# Side-chain recognition between a nanobody and an HPt domain

The target was an HPt domain-containing protein, possibly represented here by a single domain. Its binding site was largely helical, with exposed hydrophobic side chains bordered by acidic residues and a short loop.

Target sequence: MSYIFPEHDLDLSFLFEIADGSDDFIVESIEMFLQQTPELLQTITTAIENKEWALVATASHKLKPNLGFFGMPISQATIQEVEIMAKEGASNPDLLVAKFKTVKQLVVSNLDRLVKIKADKEAGL

The binder was a nanobody of 115 residues, with this starting sequence: QLQLVESGGGLVQAGGSMRLSCAASRNISLFVVGWHRQAPGKQRELVAKILSRRTDYADSVKGRFTISRDNTKNTVYLQMNSLKVEDTAVYYCAAYLYFQADTYWGQGTQVTVSS

This is the structural model for those sequences.
């Protein structure tokens, strides 16, 4: 199974290199990402709705390294932009929302892919 | 919340060996766990780190120190051989999930290498 999907902003090469042949490490890492990422996305969504820009910045900051670990560089760079815009007070909130929508679309789609990859690795255990 | 407790430090003669332990309050299999040290008047420096089966060492300790982990005991070890006076420092255990910003630190254990 291929684990590199550049058209979808997903490249698991780093995760697999770190796991060094440990499928348990891969499964546990994906499980933690699947647990934590929807909560972070929801926190950002709610914070935007409430115009809580400091919380948008904090949650974006927490999401950013997760996206790097799972090889989502476009999502990572875009959430960093959201973080910076929020730290500056979101003077253009429509642009911030548009950028976050892009990240959410890419990341949520990749959650589905990660579920399948986790299941494939679990079957080989 | 993750708690880290170091043990195994003390006084040792130059050329001797010592093993440090870092006991974690819960499973650390996904954590980067490292040993840092701070000599008097110096900045804290990374000595060794381990993630999964991958290890990395400061140049000053390569070939002398070995980091290892026992996930069944939630414990990481630093085996220190061929100790030198310059290895004298407070040694700190640190752990973080690669994809999170927060680092958890132990309280430190003193290692003193006498000539």

Numbering runs sequentially along each chain and follows no antibody scheme. Every structure and outcome described here was computed, not measured.

All three of the nanobody's recognition loops reached the site. CDR1 lay against the target helix bearing F25, E28 and M32, CDR2 met the stretch from E17 to D20, and CDR3 extended toward F14, N66 and F69. Each round compared one mutation with the template, the highest-ranking design up to that point.

## Round 1: R53H

In CDR2, R53 formed a hydrogen bond to the backbone of target D20. Its mutation to histidine was predicted to be harmless but no real gain, and the template was kept. H53 only grazed target A19, D20 and S22, suggesting that the lost bond had contributed little.

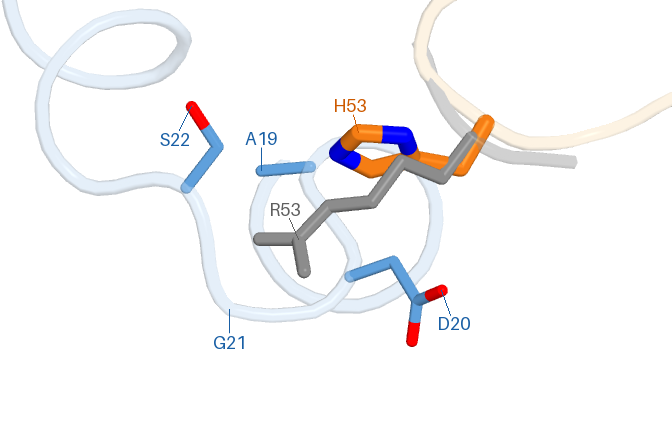
R53H beside target A19, D20, G21 and S22, with the old side chain in gray, the new one in orange and target residues in blue. Here and below, any dashes link polar atoms that lie close in one sampled model; the description keeps to bonds found in a majority of the models.

## Round 2: L30F

Phenylalanine replaced L30 of CDR1, which rested against target F25, E28, S29 and M32. The variant ranked lower and was set aside. It could not be placed reliably on the target, perhaps because a rigid ring was too bulky for this part of the helix.

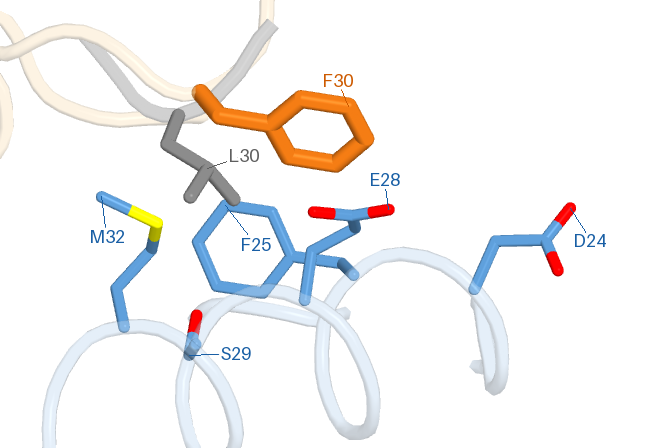
L30F with target D24, F25, E28, S29 and M32.

## Round 3: L51F

The same substitution was made at L51 in CDR2, a neighbor of target I18 and F25. It was predicted to be harmful, so leucine stayed. No dependable binding geometry emerged. Both side chains are hydrophobic, which pointed to size or shape as the likely difficulty.

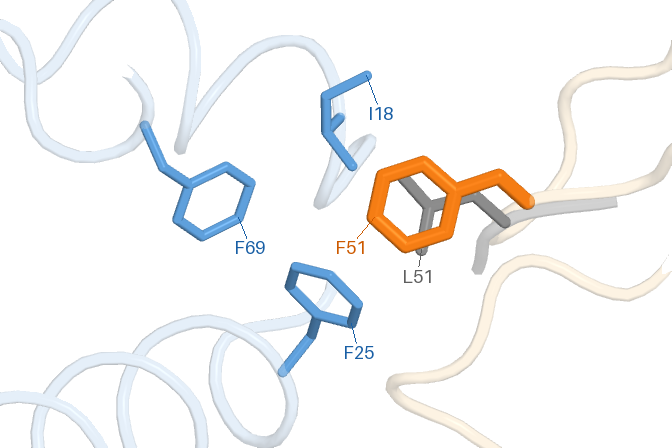
L51F near target I18, F25 and F69.

## Round 4: F99P

F99 of CDR3, in contact with target M32, N66 and F69, was changed to proline. This design ranked lower and was dropped. Its placement was uncertain, but proline would be expected to remove much of the side chain's reach while constraining the loop backbone.

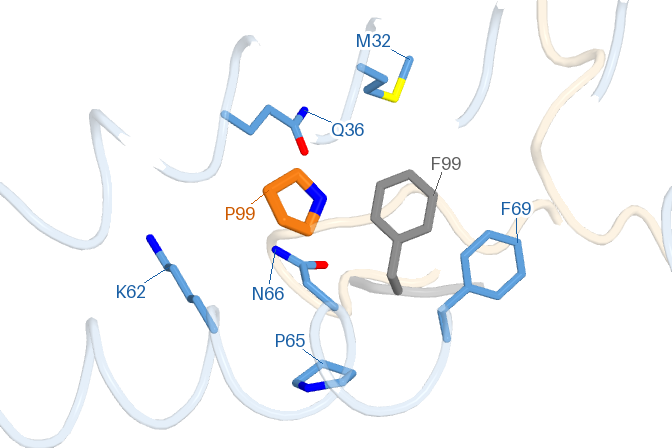
F99P overlaid on the template's pose, with target M32, N66 and F69.

## Round 5: S29F

The binder's S29, in CDR1, made a hydrogen bond to target E28. With phenylalanine in its place, the design ranked higher and became the template. F29 lay against target D24, F25 and E28. Even acidic side chains have nonpolar stems, and covering these along with an aromatic neighbor probably outweighed one hydrogen bond.

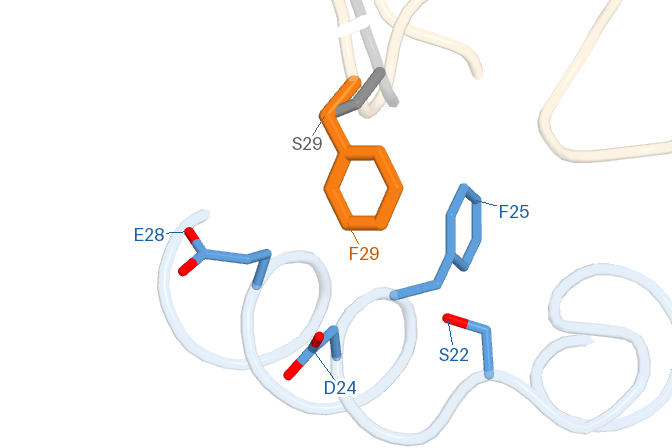
S29F with target S22, D24, F25 and E28.

## Round 6: R54A

In the new template, R54 of CDR2 only brushed target E17 and I18. Shortening it to alanine was predicted to be harmful, and arginine was retained. A54 made no consistent contact, while binder Y98 lost its packing against target F25 and its hydrogen bond to target S29. A positive charge may have been useful near this acidic edge even without close contact.

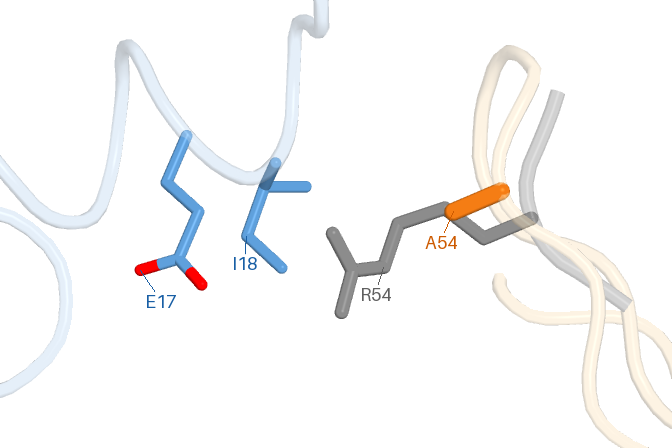
R54A beside target E17 and I18.

## Round 7: F99L

Leucine was substituted for binder F99, which by now touched target F70 as well as M32, N66 and F69. The variant ranked lower and was discarded. With no reliable model of the complex, the cause remained open, although leucine may have been too short to span the patch.

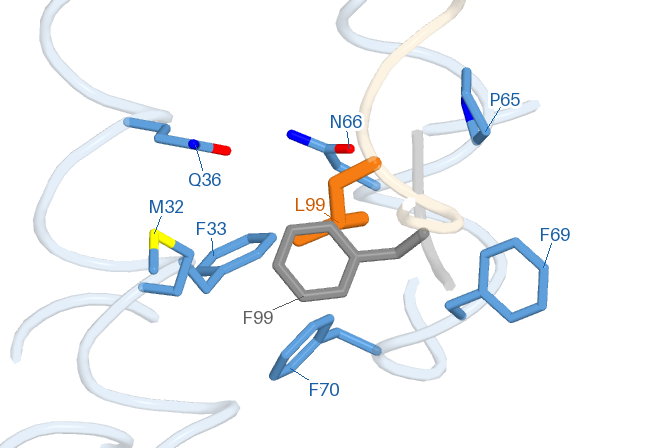
F99L superimposed on the template's pose, with target M32, N66, F69 and F70.

## Round 8: R54K

Binder R54, still in glancing contact with target E17 and I18, was exchanged for lysine. The ranking was essentially unchanged, and the template kept arginine. K54 lightly touched target E17. Set beside the alanine result, this suggested that either long, positively charged side chain could serve.

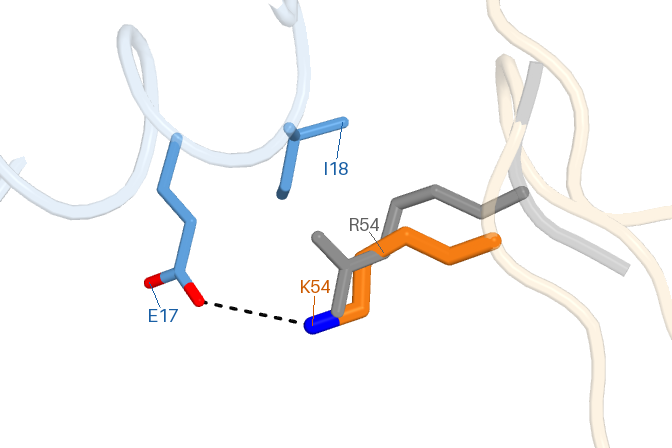
R54K beside target E17 and I18.

## Round 9: F99M

Methionine took the place of binder F99 against target M32, N66, F69 and F70. The mutation was predicted to be helpful and joined F29 in the template.

M99 kept those partners, reached target S29 and formed a hydrogen bond from its backbone to target N66. Next door, binder Y98 gave up target F25 and S29 for F14. A long, unbranched, flexible chain plausibly followed this surface better than phenylalanine, leucine or proline could.

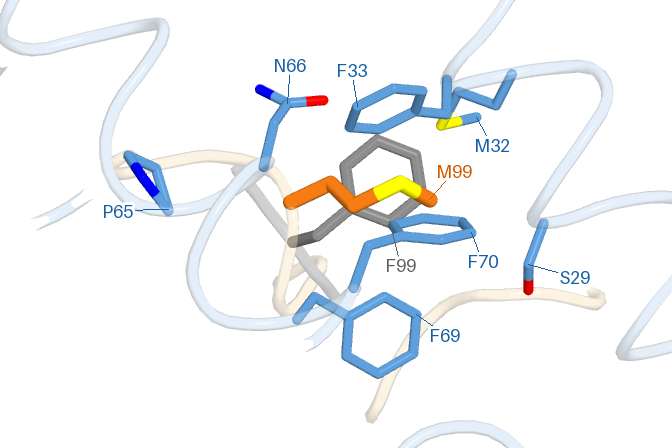
F99M among target S29, M32, F33, N66, F69 and F70.

## Round 10: F29W

Binder F29, lying on target D24, F25 and E28, was enlarged to tryptophan. The design ranked far lower and was not kept. It had no well-defined position on the target, possibly because the double ring exceeded the space available to a single one.

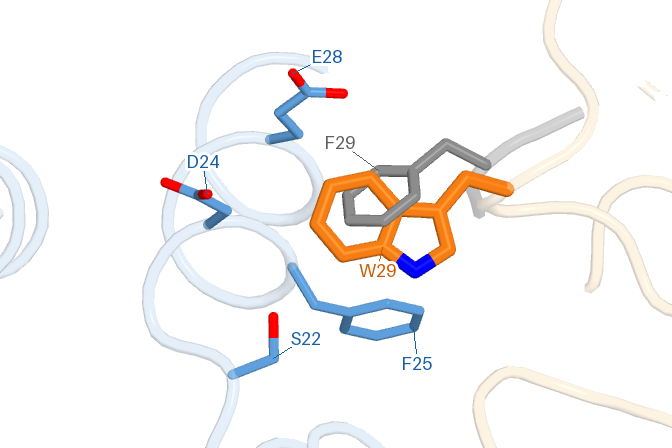
F29W with target S22, D24, F25 and E28.

## Round 11: A101L

A101 of CDR3 made only marginal contact with target H61 and P65. Mutation to leucine was predicted to be harmful, so alanine remained. L101 did pack against both residues, but binder M99 lost its contact with target S29 and its backbone hydrogen bond to N66. The added bulk seemed to disturb a more valuable arrangement nearby.

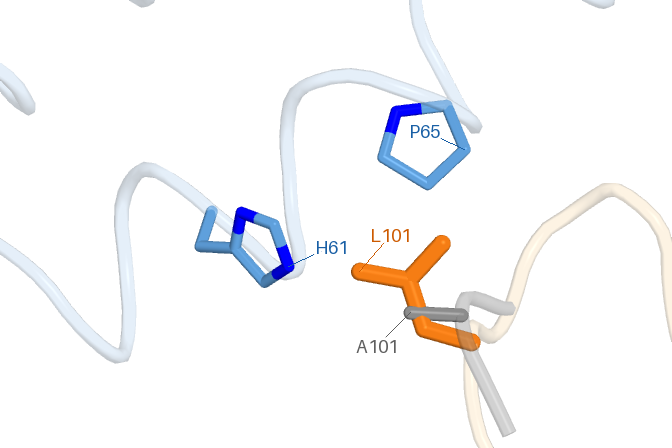
A101L next to target H61 and P65.

## Round 12: R54V

In this template, binder R54 formed a salt bridge with target E17, hydrogen-bonded to its backbone and leaned on D20. The valine variant ranked far lower and was rejected. No trustworthy pose was obtained, but a short, uncharged side chain could hardly have reproduced those polar interactions.

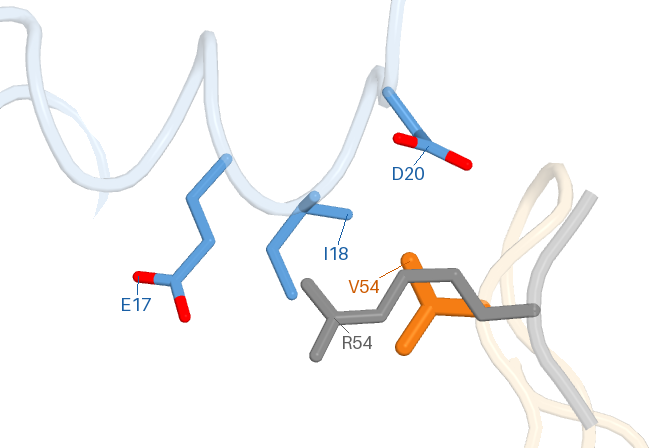
R54V near target E17, I18 and D20.

## Round 13: Y98V

Y98 of CDR3, which spanned target F14, I18 and F69, was changed to valine. The result ranked lower, leaving tyrosine in place. V98 reached only F69, and binder M99 lost its contact with target S29 and its backbone bond to N66. The ring probably both covered hydrophobic surface and helped position its neighbor.

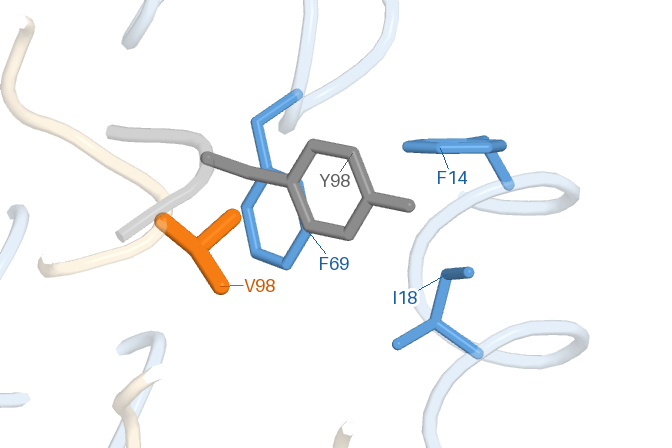
Y98V with target F14, I18 and F69.

## Round 14: F29S

Binder F29, against target D24, F25 and E28, was returned to serine. The reversion was predicted to be very harmful and was not adopted. The complex could no longer be modelled with confidence, supporting the inference that the ring helped anchor CDR1 even with M99 present.

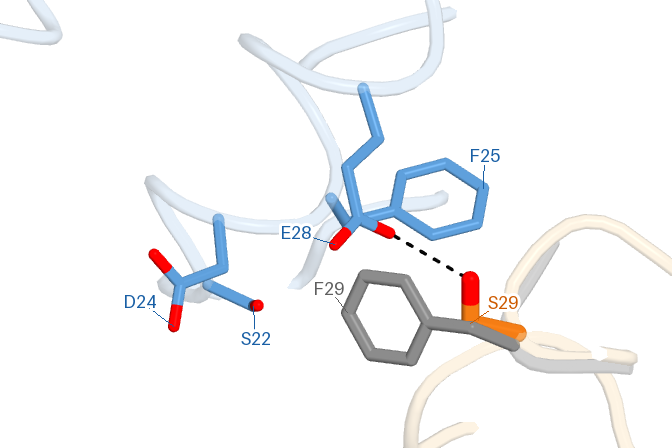
F29S beside target S22, D24, F25 and E28.

## Round 15: L30W

Tryptophan was introduced at binder L30, amid target F25, E28, S29 and M32. This variant ranked far lower, and leucine was retained. As with phenylalanine in round 2, no convincing pose emerged, consistent with a space too tight for an aromatic ring.

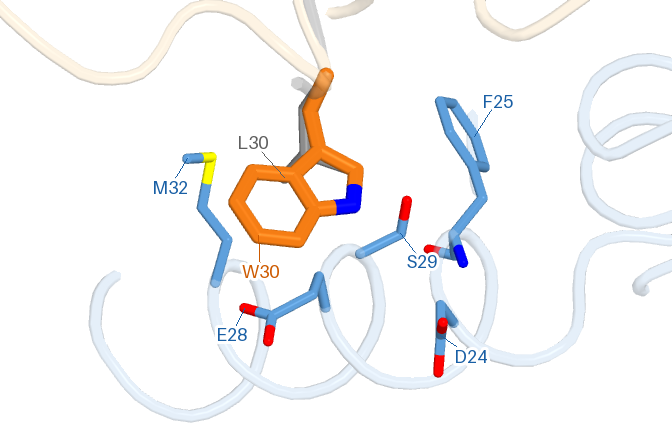
L30W overlaid on the template's pose, with target F25, E28, S29 and M32.

## Round 16: L51I

Binder L51, touching target I18 and F25, was replaced by its isomer isoleucine. The design ranked far higher and became the template.

I51 had the same partners, but binder S52 gained packing against target A19, and binder R53 gained a hydrogen bond to the backbone of target G21. Branching closer to the backbone may have settled CDR2 against the target loop without phenylalanine's bulk. The contacts alone did not fully explain so large an effect.

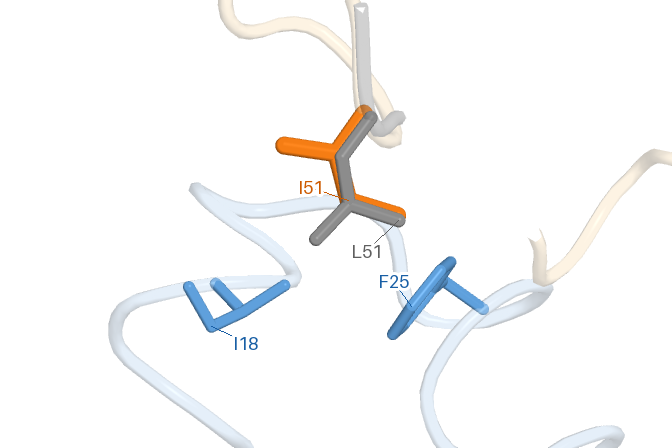
L51I against target I18 and F25.

## Round 17: F29Y

Mutation to tyrosine added a hydroxyl to binder F29, which still covered target D24, F25 and E28. The change was predicted to be harmful, and phenylalanine stayed. Y29 preserved the packing and added hydrogen bonds to target S22 and the backbone of F25, so the contacts did not account for the decline. Removing water from the hydroxyl may have cost more than the bonds returned.

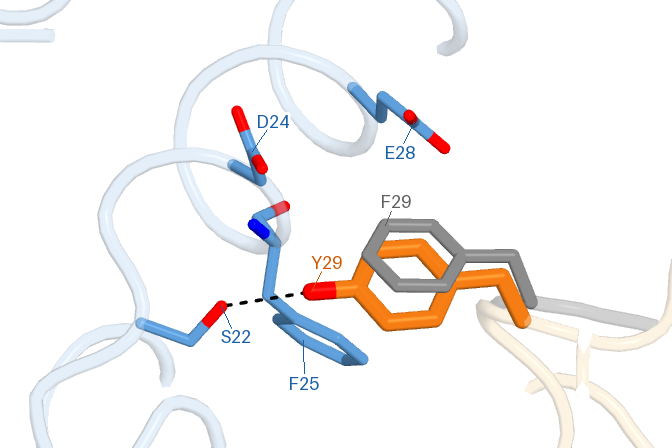
F29Y with target S22, D24, F25 and E28.

## Round 18: L30F

Phenylalanine was tried at binder L30 in the current template, where leucine still met target F25, E28, S29 and M32. The variant ranked far lower and was discarded.

The nanobody shifted, bringing F30 against target I18, A19, S22 and F25. Binder R54 reached target F14, and the M99 backbone bonded to target Q36, but binder F29 lost its packing on D24, F25 and E28. The ring apparently could not fit without displacing the interface.

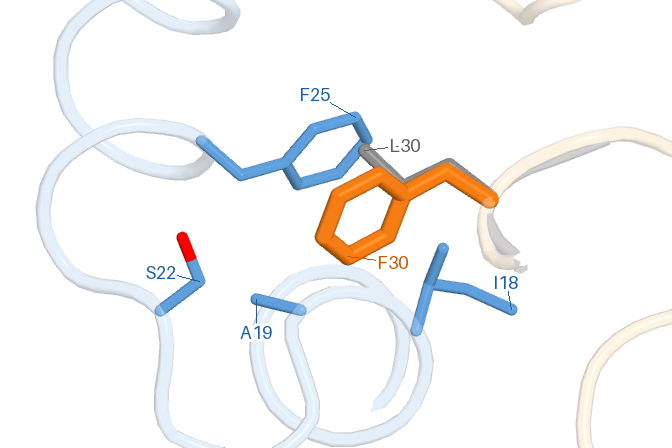
L30F with the template laid onto the variant's pose, near target I18, A19, S22 and F25.

## The final design: S29F, L51I and F99M

The best design overall came from round 16 and carried S29F, L51I and F99M. It ranked far higher than the starting nanobody, and its interface was predicted with confidence.

Final sequence: QLQLVESGGGLVQAGGSMRLSCAASRNIFLFVVGWHRQAPGKQRELVAKIISRRTDYADSVKGRFTISRDNTKNTVYLQMNSLKVEDTAVYYCAAYLYMQADTYWGQGTQVTVSS

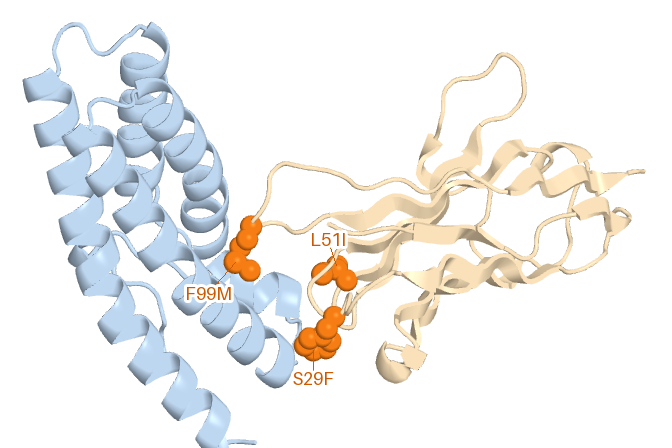
The final complex, with the target in pale blue, the binder in pale orange and the side chains of F29, I51 and M99 as orange spheres.

## What the target asked of a binder

The predictions favored closely fitted hydrophobic side chains around target F25: phenylalanine at binder position 29, leucine at 30 and isoleucine at 51. In CDR3, they favored tyrosine at 98 across target F14, I18 and F69, and flexible methionine at 99 among target M32, F33, N66, F69 and F70. Near target E17, they preferred a long, positively charged residue at binder position 54, while position 53 tolerated histidine in place of arginine.

They disfavored aromatic rings at binder positions 30 and 51, serine, tyrosine or tryptophan at 29, short uncharged residues at 54, valine at 98, and leucine or proline at 99. Extra contacts were no guarantee of stronger predicted binding, as Y29 and L101 showed. The preferred side chains matched their own patch of the target while leaving neighboring residues well seated.